The starting design was a 66-residue minibinder that lay with its second and third helices against a helix and adjoining loops of its target, the bacterial UPF0235 protein CJD35_18490.

Target sequence: MARPKVSCPPRADILALVDGAGRLPVRVTPNASADAITLATADGILHVRTTATPEGGKANEAVLKLLAAALGQPVSALELLRGSTGRNKIVRVI

Starting design: SPEAREDRRLDARYREILRGFERIGSREFAGAAQRIYGRYKKSGDRAEFRRVLRNYARLLREKAAQ

Computed backbone of the complex, before any changes:
Amino acid sequence: MARPKVSCPPRADILALVDGAGRLPVRVTPNASADAITLATADGILHVRTTATPEGGKANEAVLKLLAAALGQPVSALELLRGSTGRNKIVRVI
Amino acid sequence: SPEAREDRRLDARYREILRGFERIGSREFAGAAQRIYGRYKKSGDRAEFRRVLRNYARLLREKAAQ
């Protein structure tokens, strides 16, 4: 069975939201029905949906993996700077 | 109106950045800039568009230096 591809914007569209300090604000929805990354037109913040639960840092790990894949970078190039326990997170992208 | 004047300034800055990406041959970022411009024209969100243009101006400078 082929794995479905994660819906996400092109890499360059995501990079438009990364500031000069390498920070990317994201809003996360854990316990979602599917993994997805979308550009919300209403607030200009990248939205990340993950099937992972919020407990034990599972959602945080899943978000970093999804973003790394979308940017074509290893997970080790990303770091969660803020929002470990909240939906609004800031990720460093190197 | 003040909004229209700001839209004209943002349009001009967008065109400058788009031409920059085209000049360095980056179809990827030129395409992204066009998609983001379309979103701004639809949403009217000037603050978001200013922020994105600032980020893209930085990226353009970085890529041009390679």

All structures and binding changes described here were computed, and none was measured in the laboratory.

On the binder's second helix, Glu28 and Arg35 formed salt bridges with target Arg11 and Asp13, respectively, while Phe29 and Ala32 rested against target Ala12. On the third, Asn55, Tyr56 and Arg58 hydrogen-bonded to the target backbone, Leu59 met target Leu15, and Lys63 lay near the like charge of target Arg11.

The first design carried Val52Tyr, at a third-helix position that only grazed target Ala16 and Leu17. Modelled in complex with the target, it seemed a weaker binder than the starting design and was set aside. The tyrosine made fuller contact with both residues, so the contacts alone did not explain the loss, though the ring may have been awkward to accommodate.

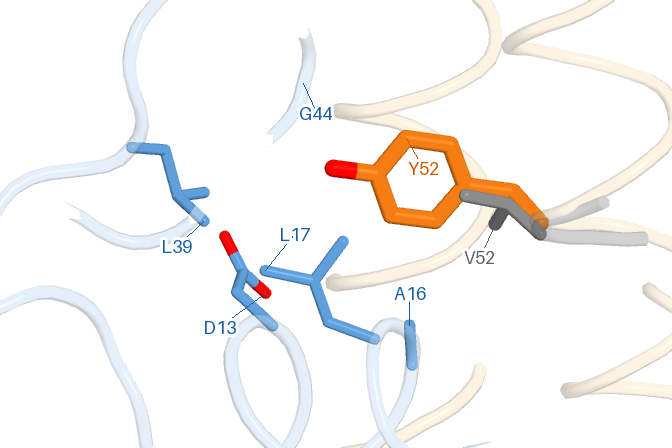
Val52Tyr near target Ala16 and Leu17, with the old side chain in gray, the new one in orange and target residues in blue. In every panel, a dashed line is a polar contact in that particular model; only those that persist from model to model count as bonds in the text.

Ala32Leu replaced the methyl group that sat against target Ala12 and Asp13. As a result, predicted affinity decreased sharply, and alanine was retained. The variant could not be placed reliably on the target. Probably the helices approached too closely here to admit a leucine.

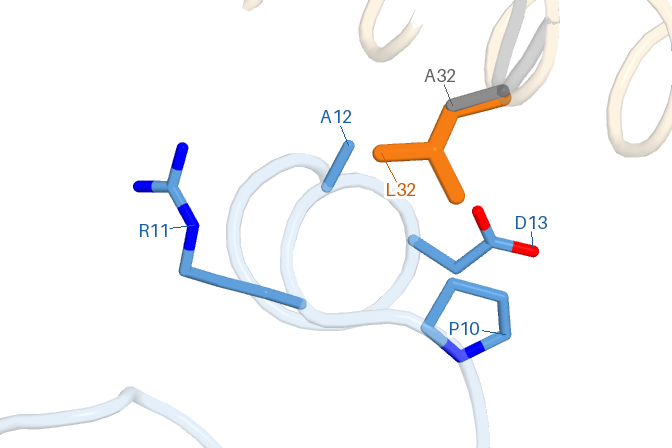
Ala32Leu, overlaid on the earlier pose, near target Ala12 and Asp13.

Leu59Val shortened the side chain that met target Leu15. Compared with the starting design, its computed binding was judged far worse, and it was dropped. No dependable arrangement of the complex emerged. Valine may have fallen short of Leu15, and it also favors a helix less than leucine does.

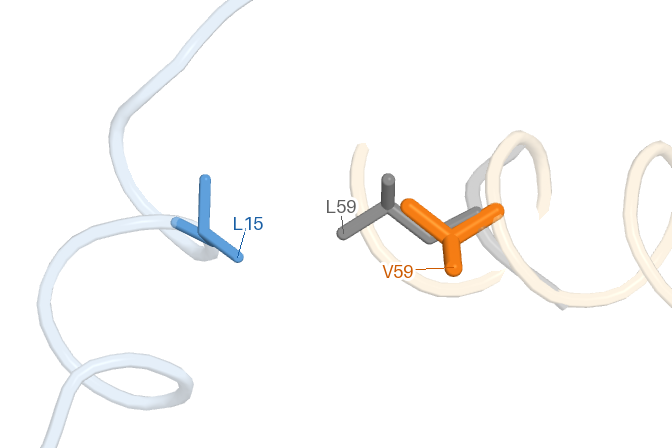
Leu59Val, overlaid on the earlier pose, beside target Leu15.

When Phe29Met was put into the binder, replacing the ring against target Ala12 and Leu15, predicted affinity fell steeply, so phenylalanine stayed. The binding geometry became uncertain, suggesting that this nonpolar patch needed a broad, rigid surface that flexible methionine could not supply.

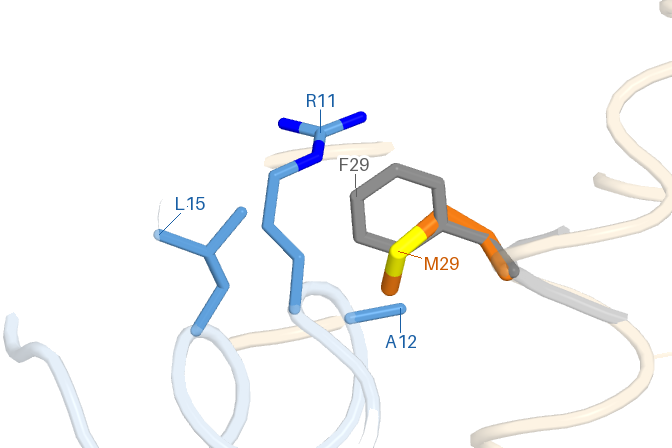
Phe29Met, overlaid on the earlier pose, near target Ala12 and Leu15.

Arg39Leu changed a second-helix residue that brushed target Thr41. The prediction was a gain in binding, and this became the best design so far. The new leucine settled against the target's own Leu39, on a strand, where a nonpolar partner plausibly helped to bury hydrophobic surface.

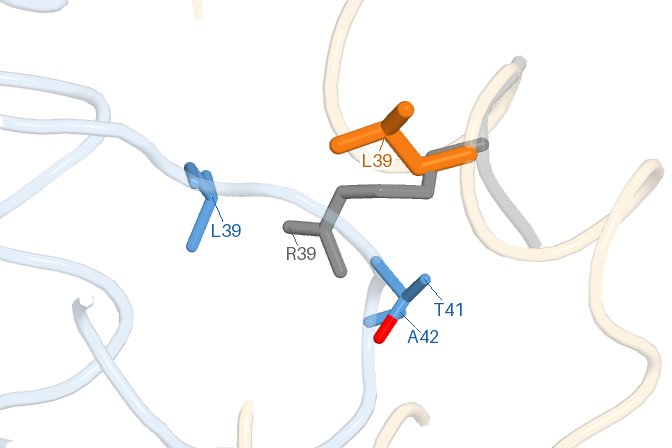
Arg39Leu near target Leu39, Thr41 and Ala42.

Phe49Met was added at a third-helix position with no consistent target contact. In the modelled complex, the variant appeared to be a stronger binder, and it was carried forward. Methionine made no lasting contact either, but binder Ile36, Tyr40 and Arg51 now reached target Ala16, Gly44 and Leu17, respectively, while the two Leu39 side chains parted. The benefit was presumably indirect, perhaps through a shift in how the binder's helices fitted together.

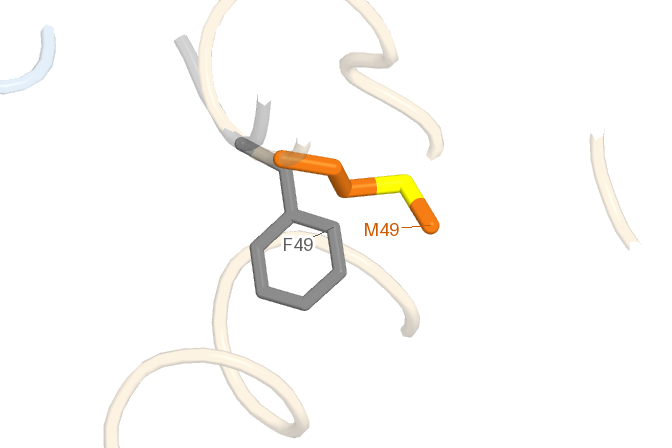
Phe49Met, with no target residue close enough to be drawn.

Phe29Thr + Asn55Val + Arg58Trp altered the ring against target Ala12 and Leu15, together with the side chains that hydrogen-bonded to the backbone of target Ala16, Val18 and Asp19. Expected affinity decreased greatly as a result, and the set was rejected. No trustworthy pose remained. Lost nonpolar contact and lost hydrogen bonds could both have contributed, but their effects could not be separated.

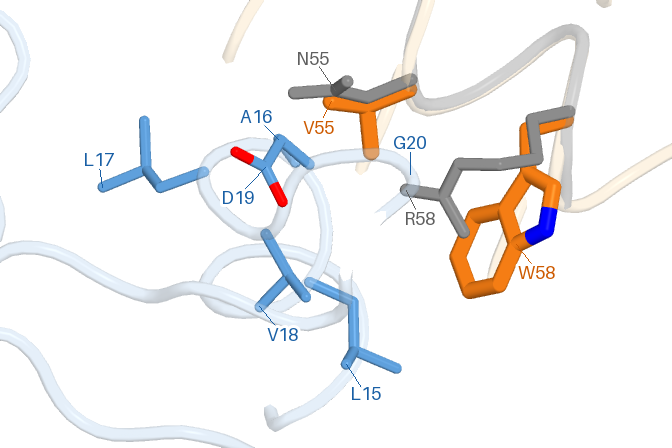
Asn55Val and Arg58Trp, overlaid on the earlier pose, along target Leu15 to Gly20.

Arg58Val alone replaced the arginine that bonded to the backbone of target Val18 and Asp19 and lay against Gly20. Its predicted binding was far worse than that of the best design so far, and arginine was kept. The binder found no well-defined position, probably because valine had neither the reach nor the side-chain hydrogen-bond donors to hold this loop.

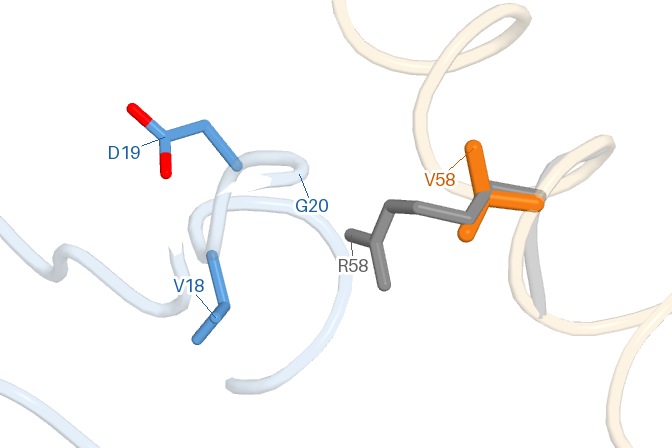
Arg58Val, overlaid on the earlier pose, near target Val18, Asp19 and Gly20.

With Arg35Val in the binder, in place of the salt-bridge partner of target Asp13, computed affinity fell markedly, and the replacement was discarded. The complex was too uncertain to show new contacts. A short, neutral side chain could not pair with the aspartate, which likely accounted for the loss.

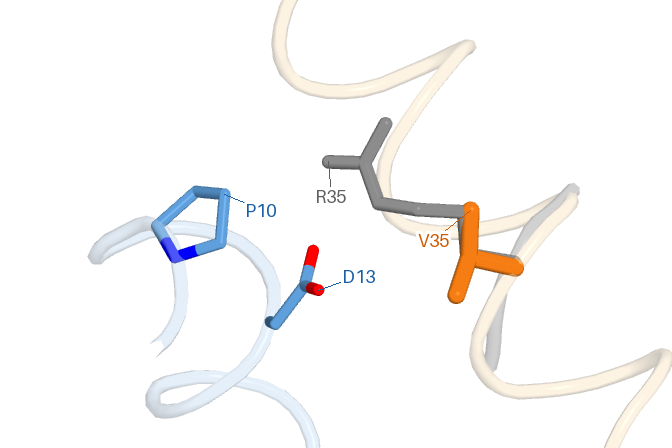
Arg35Val, overlaid on the earlier pose, near target Pro10 and Asp13.

Glu28Gln exchanged an acid for an amide where the binder paired with target Arg11 and touched Ala12. The prediction was a large loss of binding, so glutamate remained. No reliable placement was found. Removal of the salt bridge may have mattered in this design, although that did not establish a general need for the charge.

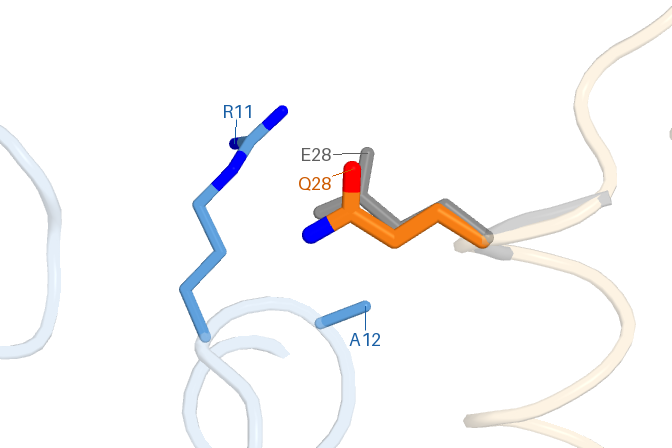
Glu28Gln, overlaid on the earlier pose, near target Arg11 and Ala12.

The next design combined Asp45Ala + Glu48Phe + Tyr56Leu. Binder Asp45, in a loop, had no persistent target contact, Glu48 skimmed target Asp43 and Gly44, and Tyr56 touched target Ala16 while bonding to the backbone of Ala12. Modelled with the target, the variant seemed a stronger binder and became the best design so far.

Binder Ala45 grazed target Thr41, Phe48 covered target Leu39 and Gly44, and Leu56 kept the Ala16 contact without the hydrogen bond. Elsewhere, binder Arg35 reached target Pro10 and the two Leu39 residues met again. Binder Ile36 and Tyr40 left target Ala16 and Gly44, and binder Arg51 lost a hydrogen bond to the backbone of target Leu17. More nonpolar cover over the strands and less negative charge near target Asp43 may have helped, but no single replacement could be credited.

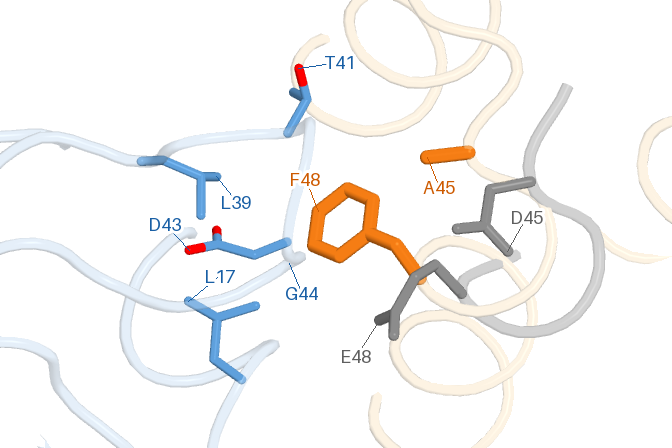
Glu48Phe and Asp45Ala near target Leu39, Thr41, Asp43 and Gly44.

Ala32Ile introduced a branched side chain where alanine met target Ala12 and Asp13. In consequence, modelled affinity decreased sharply, and alanine again stayed. Isoleucine touched only Ala12, while binder Glu28 lost its salt bridge and both Glu28 and Phe29 lost contact with target Ala12. As with leucine, the extra bulk probably wedged the helices apart.

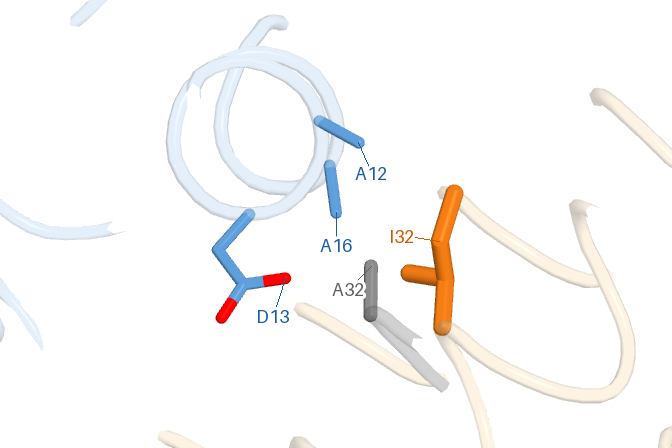
Ala32Ile near target Ala12, Asp13 and Ala16.

Leu39Arg restored the original residue where leucine now lay against target Leu39 and Thr41. Its computed binding was judged about equivalent to that of the best design so far, which kept its leucine. Arginine contacted target Leu39 and hydrogen-bonded to its backbone. It had done neither in the starting design, which may explain why leucine's earlier advantage had faded.

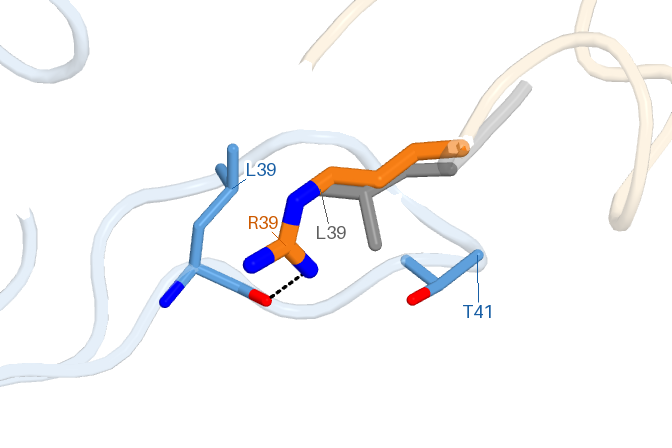
Leu39Arg near target Leu39 and Thr41.

When Arg51Phe was introduced, at a third-helix position in slight contact with target Gly44, predicted affinity held roughly level, and the replacement was not adopted. The ring rested on target Leu17 and Asp19, but added contact at this apparently peripheral site seemed to count for little.

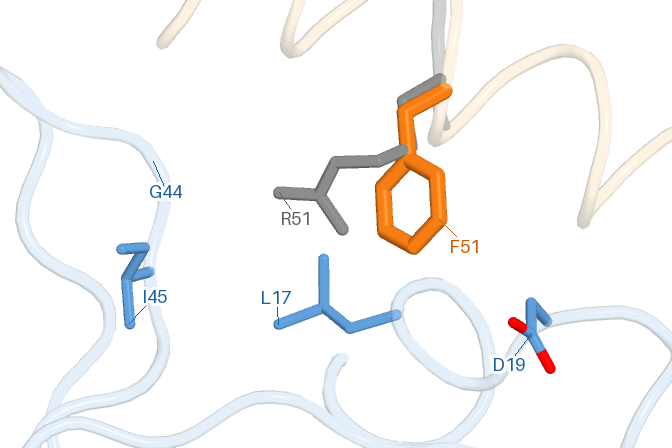
Arg51Phe near target Leu17, Asp19 and Gly44.

Asn55Arg lengthened the residue that touched target Ala16 and bonded to the backbone of Ala16 and Val18. The predicted outcome was a loss of binding, and asparagine was retained. Arginine spread along target Ala16 to Asp19, bonding to the backbone of Leu17 and Val18, but binder Arg58 lost its hold on target Asp19 and Gly20. The two arginines, a helical turn apart, may have competed for the same loop.

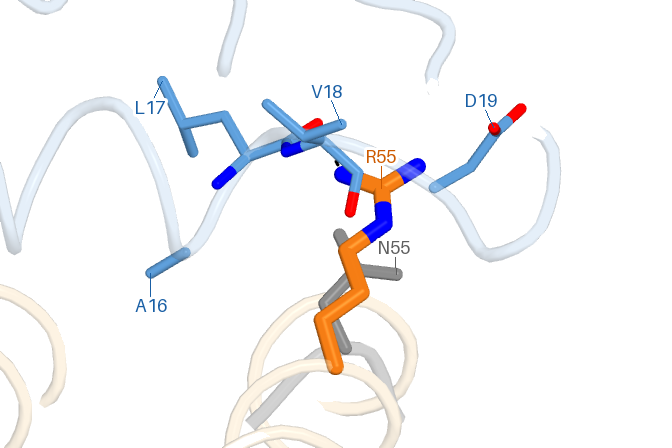
Asn55Arg alongside target Ala16 to Asp19.

Glu28Arg reversed the charge of the residue that lay against target Arg11 and Ala12 and formed a salt bridge with the former. In the model, the variant seemed little different as a binder, and glutamate stayed. Arginine only brushed Ala12, and binder Arg35 and Ile36 lost contact with target Pro10 and Asp13, respectively. These contacts did not explain why arginine was tolerated when glutamine had not been. Possibly the replacements adopted in between had made the salt bridge dispensable.

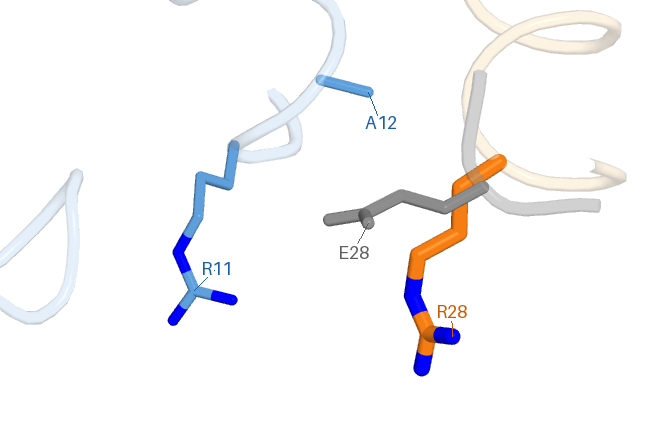
Glu28Arg near target Arg11 and Ala12.

Val52Ala trimmed the side chain that lightly touched target Ala16 and Leu17. Expected affinity held about steady, and valine was kept. Alanine still grazed Ala16, while binder Ile36 lost contact with target Asp13. Together with the tyrosine result, this suggested that the site tolerated a smaller residue more readily than a much larger one.

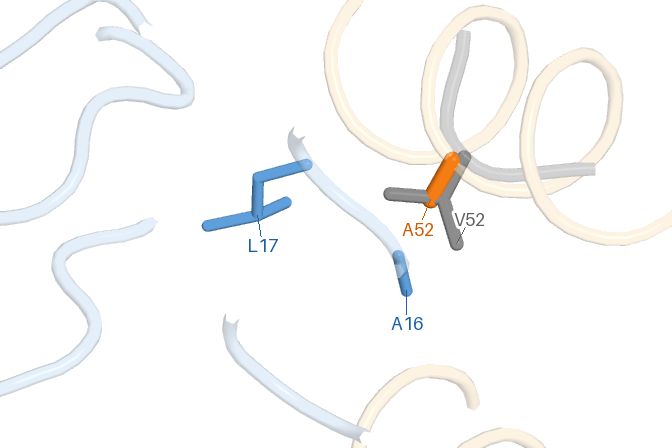
Val52Ala near target Ala16 and Leu17.

Arg51Val put a short nonpolar residue where arginine just reached target Gly44. Against the best design so far, its predicted binding was judged much the same, and it was not taken up. Valine made no regular target contact, supporting the inference that this position contributed little.

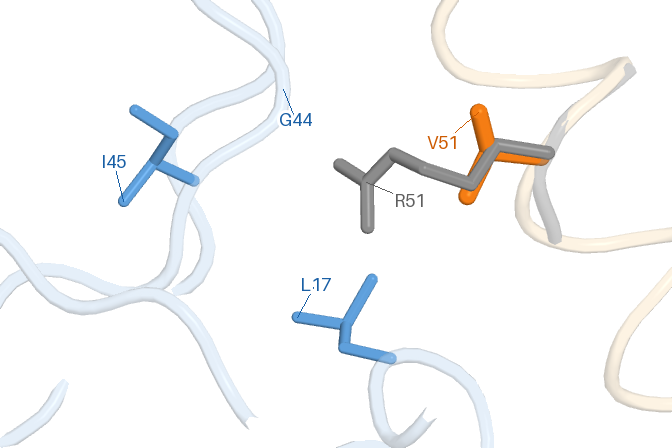
Arg51Val near target Leu17, Gly44 and Ile45.

The best design overall carried Arg39Leu + Asp45Ala + Glu48Phe + Phe49Met + Tyr56Leu. It was predicted to bind far better than the starting design, and its interface was modelled with confidence.

Final design: SPEAREDRRLDARYREILRGFERIGSREFAGAAQRIYGLYKKSGARAFMRRVLRNLARLLREKAAQ

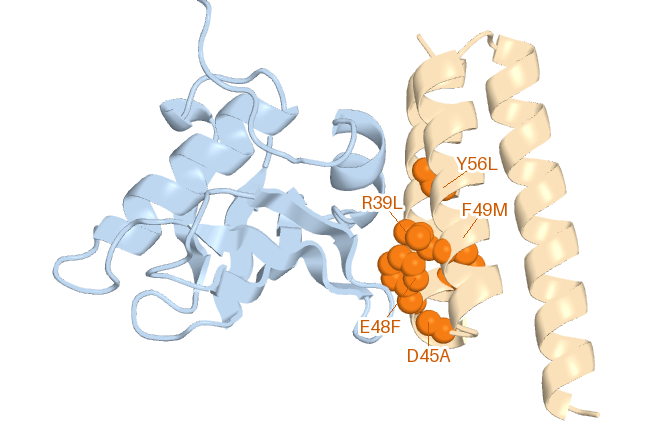
The final complex, with the target in pale blue, the binder in pale orange and side chains that differ from the start as orange spheres.

Against the target helix, the predictions favored a small alanine at binder position 32, an aromatic phenylalanine at 29 for target Ala12 and Leu15, and arginine at 35 for target Asp13. Along the target backbone from Ala16 to Gly20, they favored a compact asparagine at binder position 55 beside a long hydrogen-bond donor, arginine, at 58. Leucine was preferred to valine at 59, although it was not among the final design's main contacts. Glutamate at 28 suited target Arg11, but its importance appeared to depend on the rest of the binder.

Toward the target strands, the predictions favored nonpolar cover from binder Leu39 and Phe48, though arginine served about as well at 39 in the final setting, and Phe48 was assessed only together with Ala45 and Leu56. Methionine at 49 seemed to help indirectly, and position 51 tolerated varied side chains. The changes to avoid, by these predictions, were added bulk at 32, tyrosine at 52, arginine at 55, loss of the ring at 29, and shortening to valine at 35, 58 or 59.